Point mutations in a nanobody against a staphylococcal EIIB domain

The target was the PTS EIIB type-1 domain of the PTS system MurNAc-GlcNAc-specific EIIBC component from Staphylococcus haemolyticus.

Target sequence: QQLAHHILDAVGGIDNVDNIIHCMTRVRLKINNETQVDYPKLKNIEGVLGVIQDERLQIVVGPGTVNEVSAEMVKLSGVQLGE

Starting nanobody, numbered sequentially: EVQLLESGGGLVQPGGSLRLSCAASGFTLDDAEMSWVRQAPGKGPEWVSGIIGRYGITYYADSVQGRFTISRDNSKNTLYLQMNSLRAEDTAVYYCARVSDRDGYPDDLWDYYDSRGQGTLVTVSS

Predicted complex (target, then binder):
Amino acid sequence: QQLAHHILDAVGGIDNVDNIIHCMTRVRLKINNETQVDYPKLKNIEGVLGVIQDERLQIVVGPGTVNEVSAEMVKLSGVQLGE
Amino acid sequence: EVQLLESGGGLVQPGGSLRLSCAASGFTLDDAEMSWVRQAPGKGPEWVSGIIGRYGITYYADSVQGRFTISRDNSKNTLYLQMNSLRAEDTAVYYCARVSDRDGYPDDLWDYYDSRGQGTLVTVSS
Repeated sequence: QQLAHHILDAVGGIDNVDNIIHCMTRVRLKINNETQVDYPKLKNIEGVLGVIQDERLQIVVGPGTVNEVSAEMVKLSGVQLGE
Repeated sequence: EVQLLESGGGLVQPGGSLRLSCAASGFTLDDAEMSWVRQAPGKGPEWVSGIIGRYGITYYADSVQGRFTISRDNSKNTLYLQMNSLRAEDTAVYYCARVSDRDGYPDDLWDYYDSRGQGTLVTVSS
């Protein structure tokens, strides 16, 4: 719950997230403006196990957590969960 | 072609240790996310441990945390699972599996993977 809110805040807020998807262990975000992402803040969030900057911004949260975090991020942001 | 070959299973007494190996070919472990998944007789699959190769990020199911260690040797393109303090409930066929690059969240655990080996049997019994 708080993990999803902290992630959204660190990546520049809900308006900076275009699309949210996930795989088994990672939440993968399409970011509108990468300069708004606070990488040090994001990496320091309790529950974030890693951050991978690729075509999507990937946030490793682990397989037991990823579904709940992704769903809460969709709920908070209103962004469509992609496939 | 992608191949995964598990080995190292066997019969062990409770409290004992085993090290499982998974020889990978057709891709580089450093470029992949890998899991160990186990399946006990008559039960569904259970995720055990994972590693994201390039970043060395490892994580574990609560049931094995502190007892199992996932690792890899990139020079041999081989994934390992060191299993310590084994219990009867650890009895299962253990598979190494490569996480699919495709996006989505399928309902079945095996659908997260695009490849897996044939498995290696671990039996923990007195």

All structures and effects on binding were computed, and none was tested experimentally.

1. The first variant carried Y105→Q in the binder's CDR3; predicted binding was preserved. The tyrosine had rested against target H22 and L81. The variant could not be placed reliably on the target, leaving the glutamine's role unknown, and the starting design remained the incumbent.

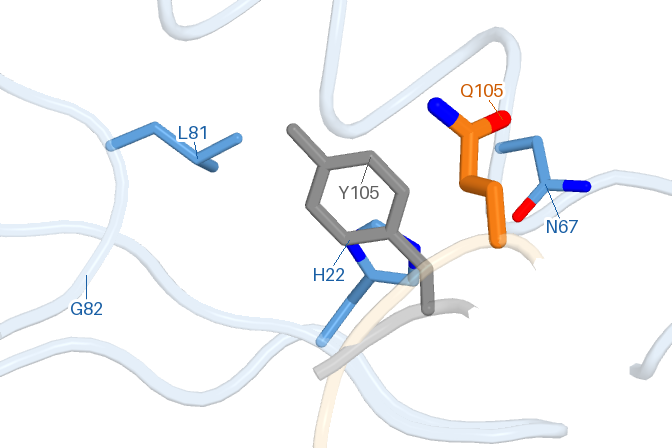
Y105→Q near target H22, N67 and L81, with the old side chain gray, the new one orange and target residues blue. Throughout, dashed lines are the polar contacts of just the one model drawn; a bond that most other predictions lack is treated as absent in the text.

2. D108→N was computed to be binding-neutral. Neither the acid nor its uncharged amide made lasting contact from this CDR3 position. Binder Y105 lost its contact with target L81 at no evident cost, and the incumbent stayed.

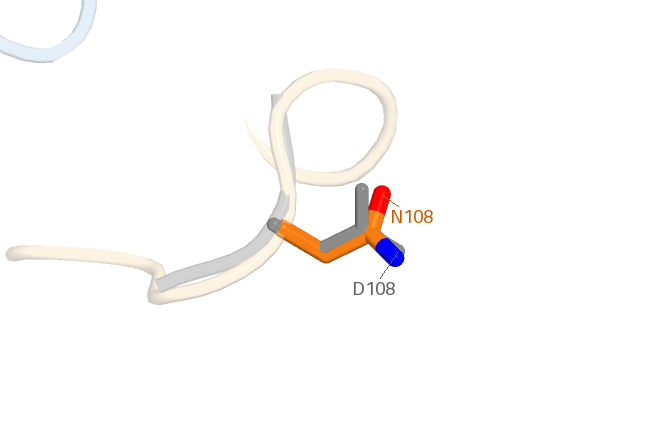
D108→N, with the old binder laid onto the new pose and no target residue close enough to draw.

3. E33→H within CDR1 was predicted to disfavor binding and was discarded. The glutamate had hydrogen-bonded to target T25 and formed a salt bridge with target R26. Histidine, being mostly uncharged, probably could not replace that pairing, although its placement was uncertain.

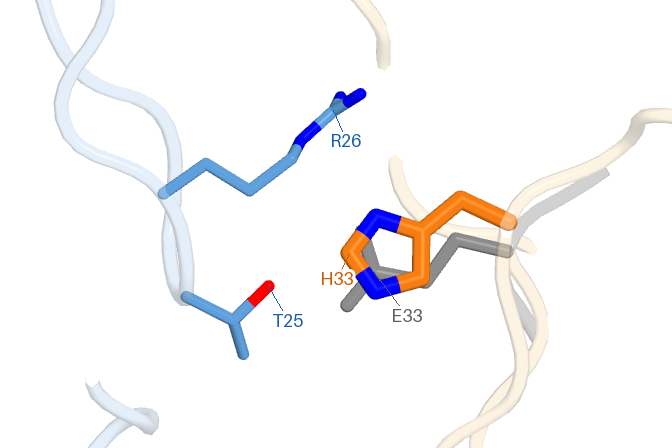
E33→H beside target T25 and R26.

4. Given E33→Y + I57→V + Y59→L, binding was expected to diminish. The variant, whose docking was unresolved, lacked the charge facing target R26 and the CDR2 tyrosine that had hydrogen-bonded to target T25 and covered L49 and V60. Binder I57 had made no stable contact. The lost salt bridge was a plausible but unisolated cause, and the incumbent stood.

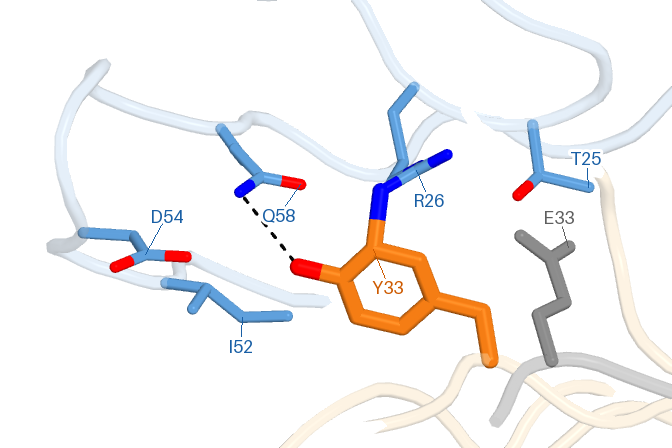
E33→Y with target T25, R26, I52, D54 and Q58.

5. With Y55→F in CDR2, modeled binding was maintained. The tyrosine had leaned on target I52, a hydrophobic contact that a ring without a hydroxyl might also make. No dependable structure emerged to confirm this, and the tyrosine was kept.

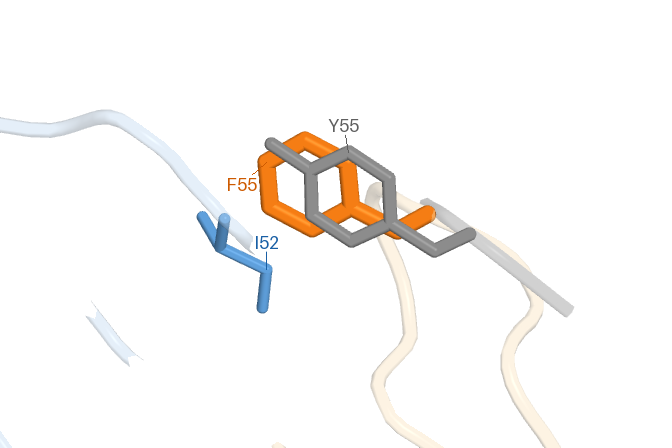
Y55→F beside target I52.

6. D103→Y in CDR3 was a predicted gain for binding. The aspartate had only grazed target I21, H22 and R28, whereas the tyrosine settled against H22, and binder Y55 gained contact with target D54. A broad aromatic ring probably suited the histidine better than a short carboxylate did. This variant became the incumbent.

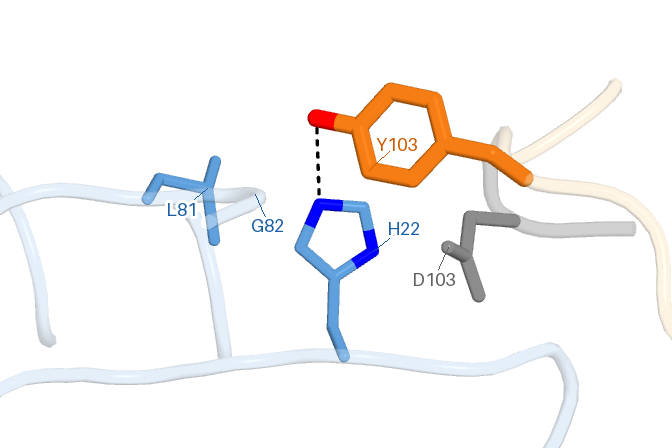
D103→Y near target H22, L81 and G82, with the old binder laid onto the new pose.

7. Y105→Q, now alongside Y103, disfavored binding in the model and was not kept. In the incumbent, Y105 hydrogen-bonded to target H22 and lay against H22 and N67; glutamine retained only N67. The binder moved, its W47 and I52 gaining contacts while its Y55 lost hydrogen bonds to target D54 and Q58. A previously neutral mutation thus carried a cost in a new background.

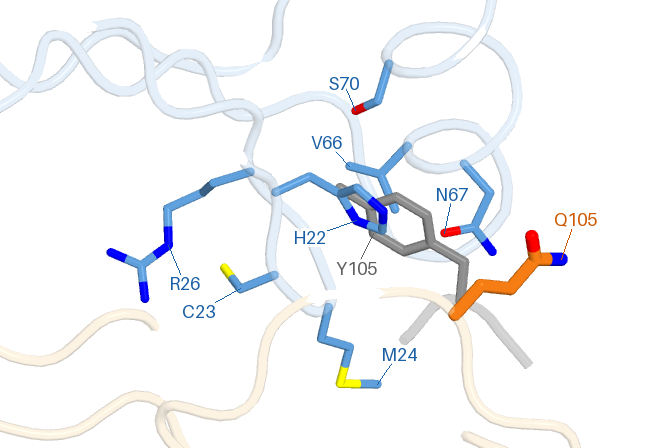
Y105→Q among target H22, C23, M24, V66 and N67.

8. Given R102→M + Y105→Q, expected binding was essentially unaltered, and the incumbent stayed. Binder position 102 only brushed target M24 with either side chain, Q105 found no lasting partner, and Y103 left target H22. A new salt bridge from binder R54 to target D54, and contact between binder P106 and target N67, may have compensated.

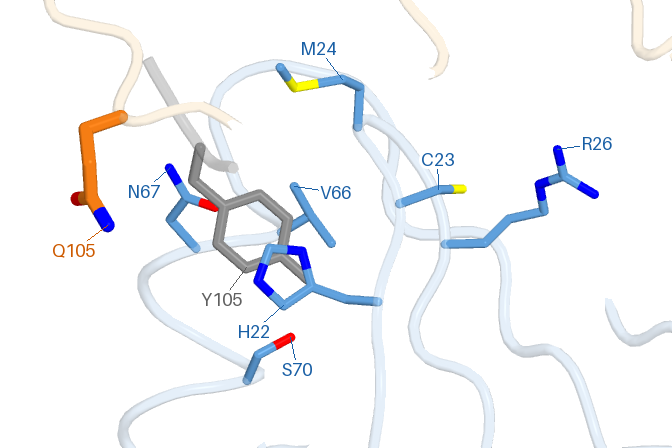
Y105→Q in the double mutant, with target H22, M24 and N67.

9. The next variant carried D30→Y + Y112→G; predicted binding was preserved, and neither mutation was adopted. Position 30 in CDR1 stayed off the interface. Glycine removed a CDR3 ring that had covered target M24, P63 and G64. Possibly offsetting this, binder Y103 reached target R28, binder Y105 met target M24, and binder G104 formed a backbone hydrogen bond with target H22.

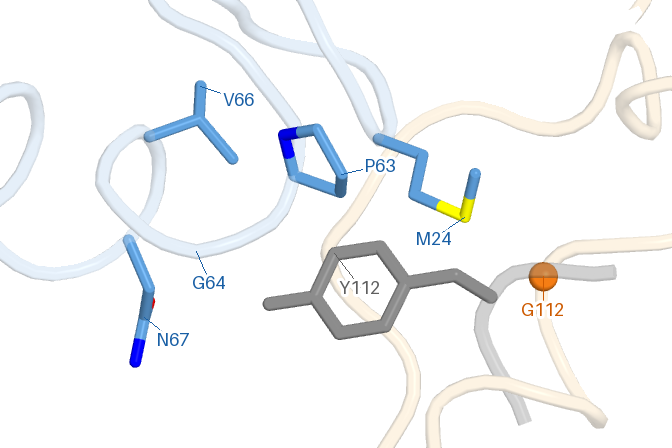
Y112→G near target M24, P63 and G64.

10. Y103→D + Y105→D + Y113→F was a large predicted loss, yielded no trustworthy pose and was discarded. Both tyrosines against target H22 became acids, while binder Y113 had only skimmed target P63. Trading aromatic surface for charges that are costly to bury was the likelier cause, though the mutations were not separated.

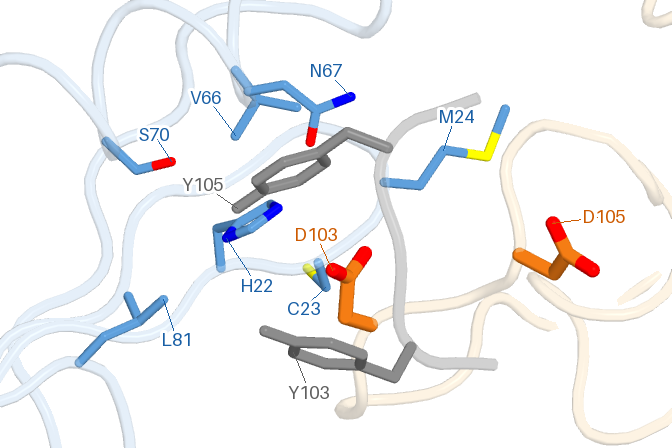
Y103→D + Y105→D with target H22, M24, N67 and L81.

11. R102→M alone within CDR3 had a neutral influence on computed binding and was not retained. Methionine, like arginine, scarcely reached target M24. The salt bridge between binder R54 and target D54 reappeared, while binder V99 lost contact with target T25.

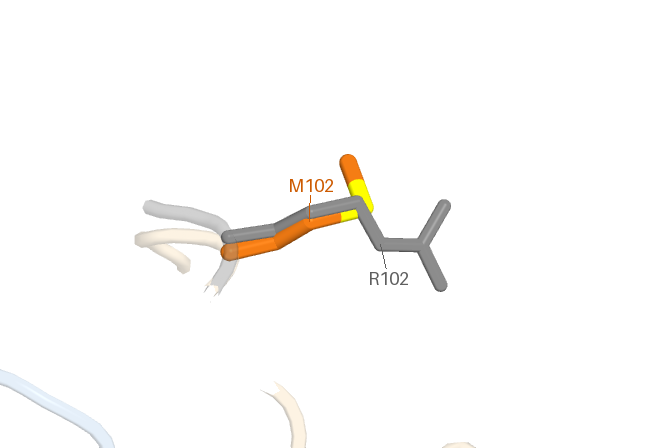
R102→M, with no target residue close enough to draw.

12. Given Y55→N + T58→F + Y59→F in CDR2, weaker binding was expected, and the incumbent held. Binder Y55 had contacted target I52 and hydrogen-bonded to D54 and Q58. Binder Y59 had covered target L49 and V60, and binder T58 had no regular partner. Losing the ring at 55 may have mattered, but the uncertain docking left blame unassigned.

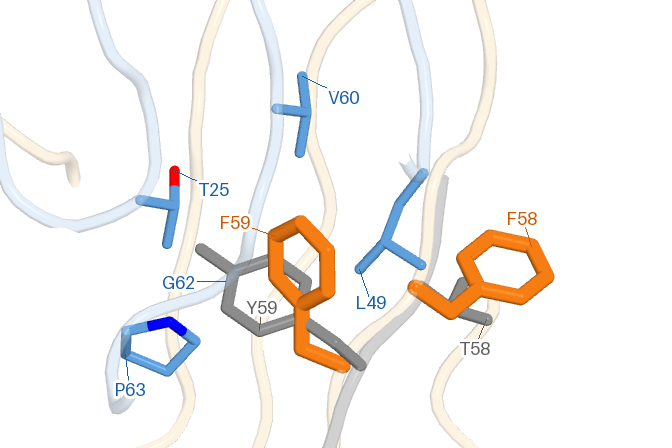
T58→F + Y59→F near target T25, L49 and V60, with the old binder laid onto the new pose.

13. With E33→F + R102→L + G104→I, predicted binding was greatly diminished, and the variant was dropped. Phenylalanine could not reproduce the glutamate's polar bonds to target T25 and R26. The other two positions had made only glancing contact with target M24, though replacing glycine might have strained CDR3. The complex was too uncertain to tell.

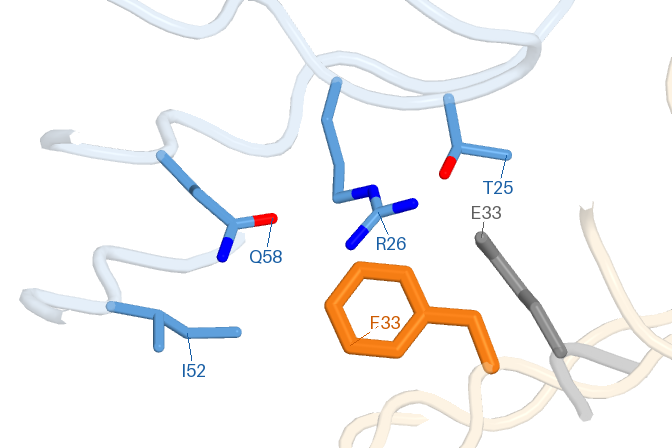
E33→F with target T25, R26, I52 and Q58.

14. L29→I + Y59→L + Y105→Q was a computed gain for binding and became the incumbent. Position 29 in CDR1 remained out of contact. Binder L59 nestled against target T25, L49 and V60, and Q105 hydrogen-bonded to target N67. The binder repositioned, bringing its framework W47 onto target M24 and its I52 and I57 onto target V60, while its Y55 released target D54 and Q58. Since Y105→Q alone had hurt in this background, leucine's fit to the hydrophobic patch plausibly made the difference, although no variant isolated it.

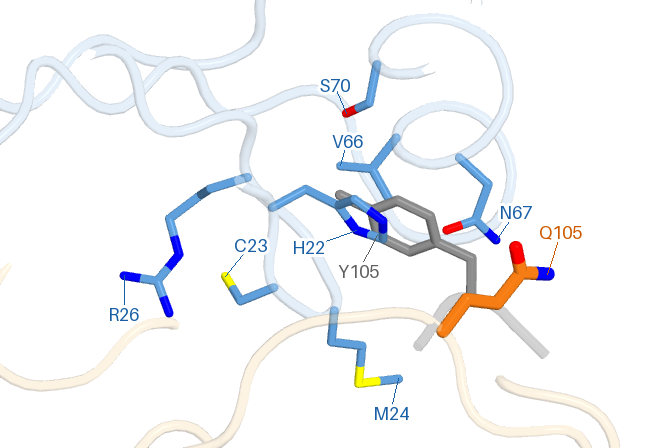
Y105→Q in the triple mutant, with target H22, M24, V66 and N67.

15. A32→S + D108→N, within CDR1 and CDR3, slightly favored predicted binding, and both were carried forward. Neither position engaged the target steadily before or after. Binder E33 regained close contact with target T25, and Q105 lost its hydrogen bond to target N67, so the contacts did not clearly explain the gain.

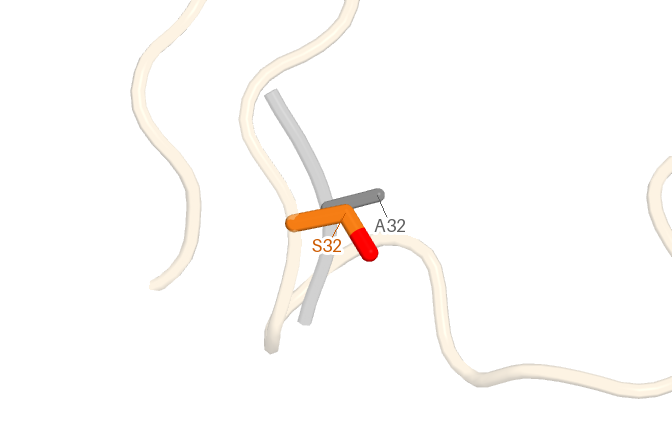
A32→S, with no target residue close enough to draw.

16. Given the reversions I29→L + L59→Y + Q105→Y, expected binding fell sharply, and the incumbent stayed. Position 29 still had no partner, and Y59 still met target L49 and V60. Y105 even gained contacts, including hydrogen bonds to target H22, C23 and N67. However, the binder moved again, pulling its W47 off target M24 and its I52 and I57 off target V60. That hydrophobic seating apparently mattered more than one residue's rich contacts.

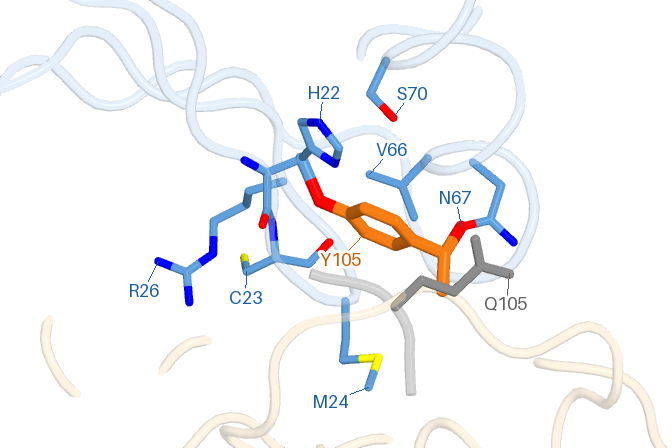
Q105→Y among target H22, C23, M24, V66 and N67.

17. This variant carried E33→Y + Y103→L + G104→Y; modeled binding was greatly diminished, and no reliable pose emerged. The mutations removed the acid paired with target R26, the ring spanning target I21, H22, C23 and R28, and the glycine whose backbone bonded to that of H22. Any of these losses could have contributed, and the variant was discarded.

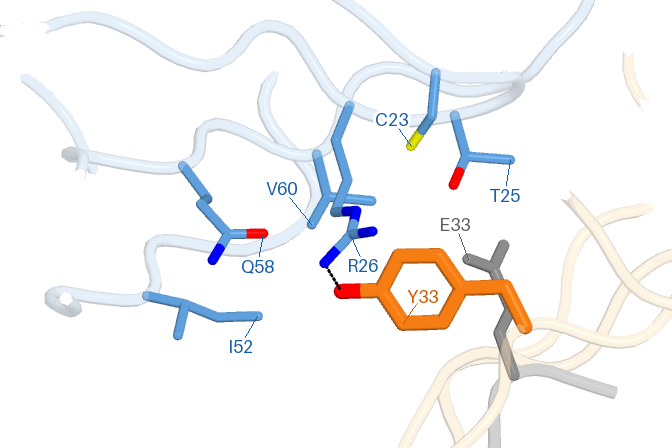
E33→Y with target T25, R26, I52, Q58 and V60.

The best design was variant 15, which differed from the start by L29→I + A32→S + Y59→L + D103→Y + Y105→Q + D108→N. Its predicted binding was far better than the start's, and its interface was modeled with moderate confidence.

Final sequence: EVQLLESGGGLVQPGGSLRLSCAASGFTIDDSEMSWVRQAPGKGPEWVSGIIGRYGITLYADSVQGRFTISRDNSKNTLYLQMNSLRAEDTAVYYCARVSDRYGQPDNLWDYYDSRGQGTLVTVSS

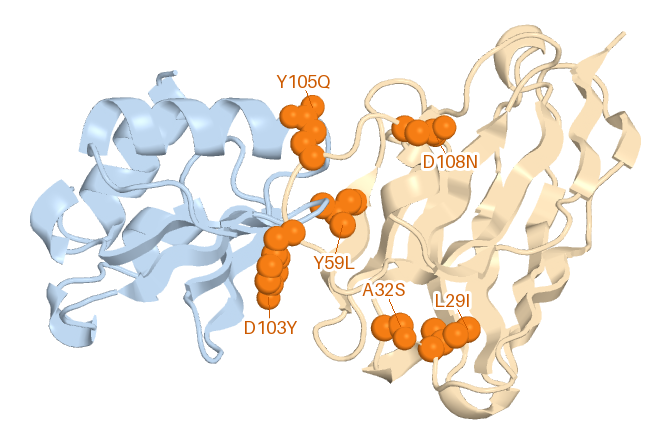
The final complex, with the target pale blue, the binder pale orange and side chains that differ from the start as orange spheres.

For this target, the predictions favored glutamate at binder position 33, facing target T25 and R26, and tyrosine at 103 against target H22, with G104 pairing to that histidine's backbone. They also favored hydrophobic cover: binder I52, Y55, I57 and L59 over target L49, I52 and V60, and binder W47, V99, Y112 and Y113 around target M24, though Y112 was dispensable in one background. Leucine at 59 and glutamine at 105, the latter against target N67, were favored as a set with I29, whereas glutamine alone brought no gain. The changes to avoid were undoing that set, placing acids at both 103 and 105, and replacing E33, which accompanied a predicted loss every time.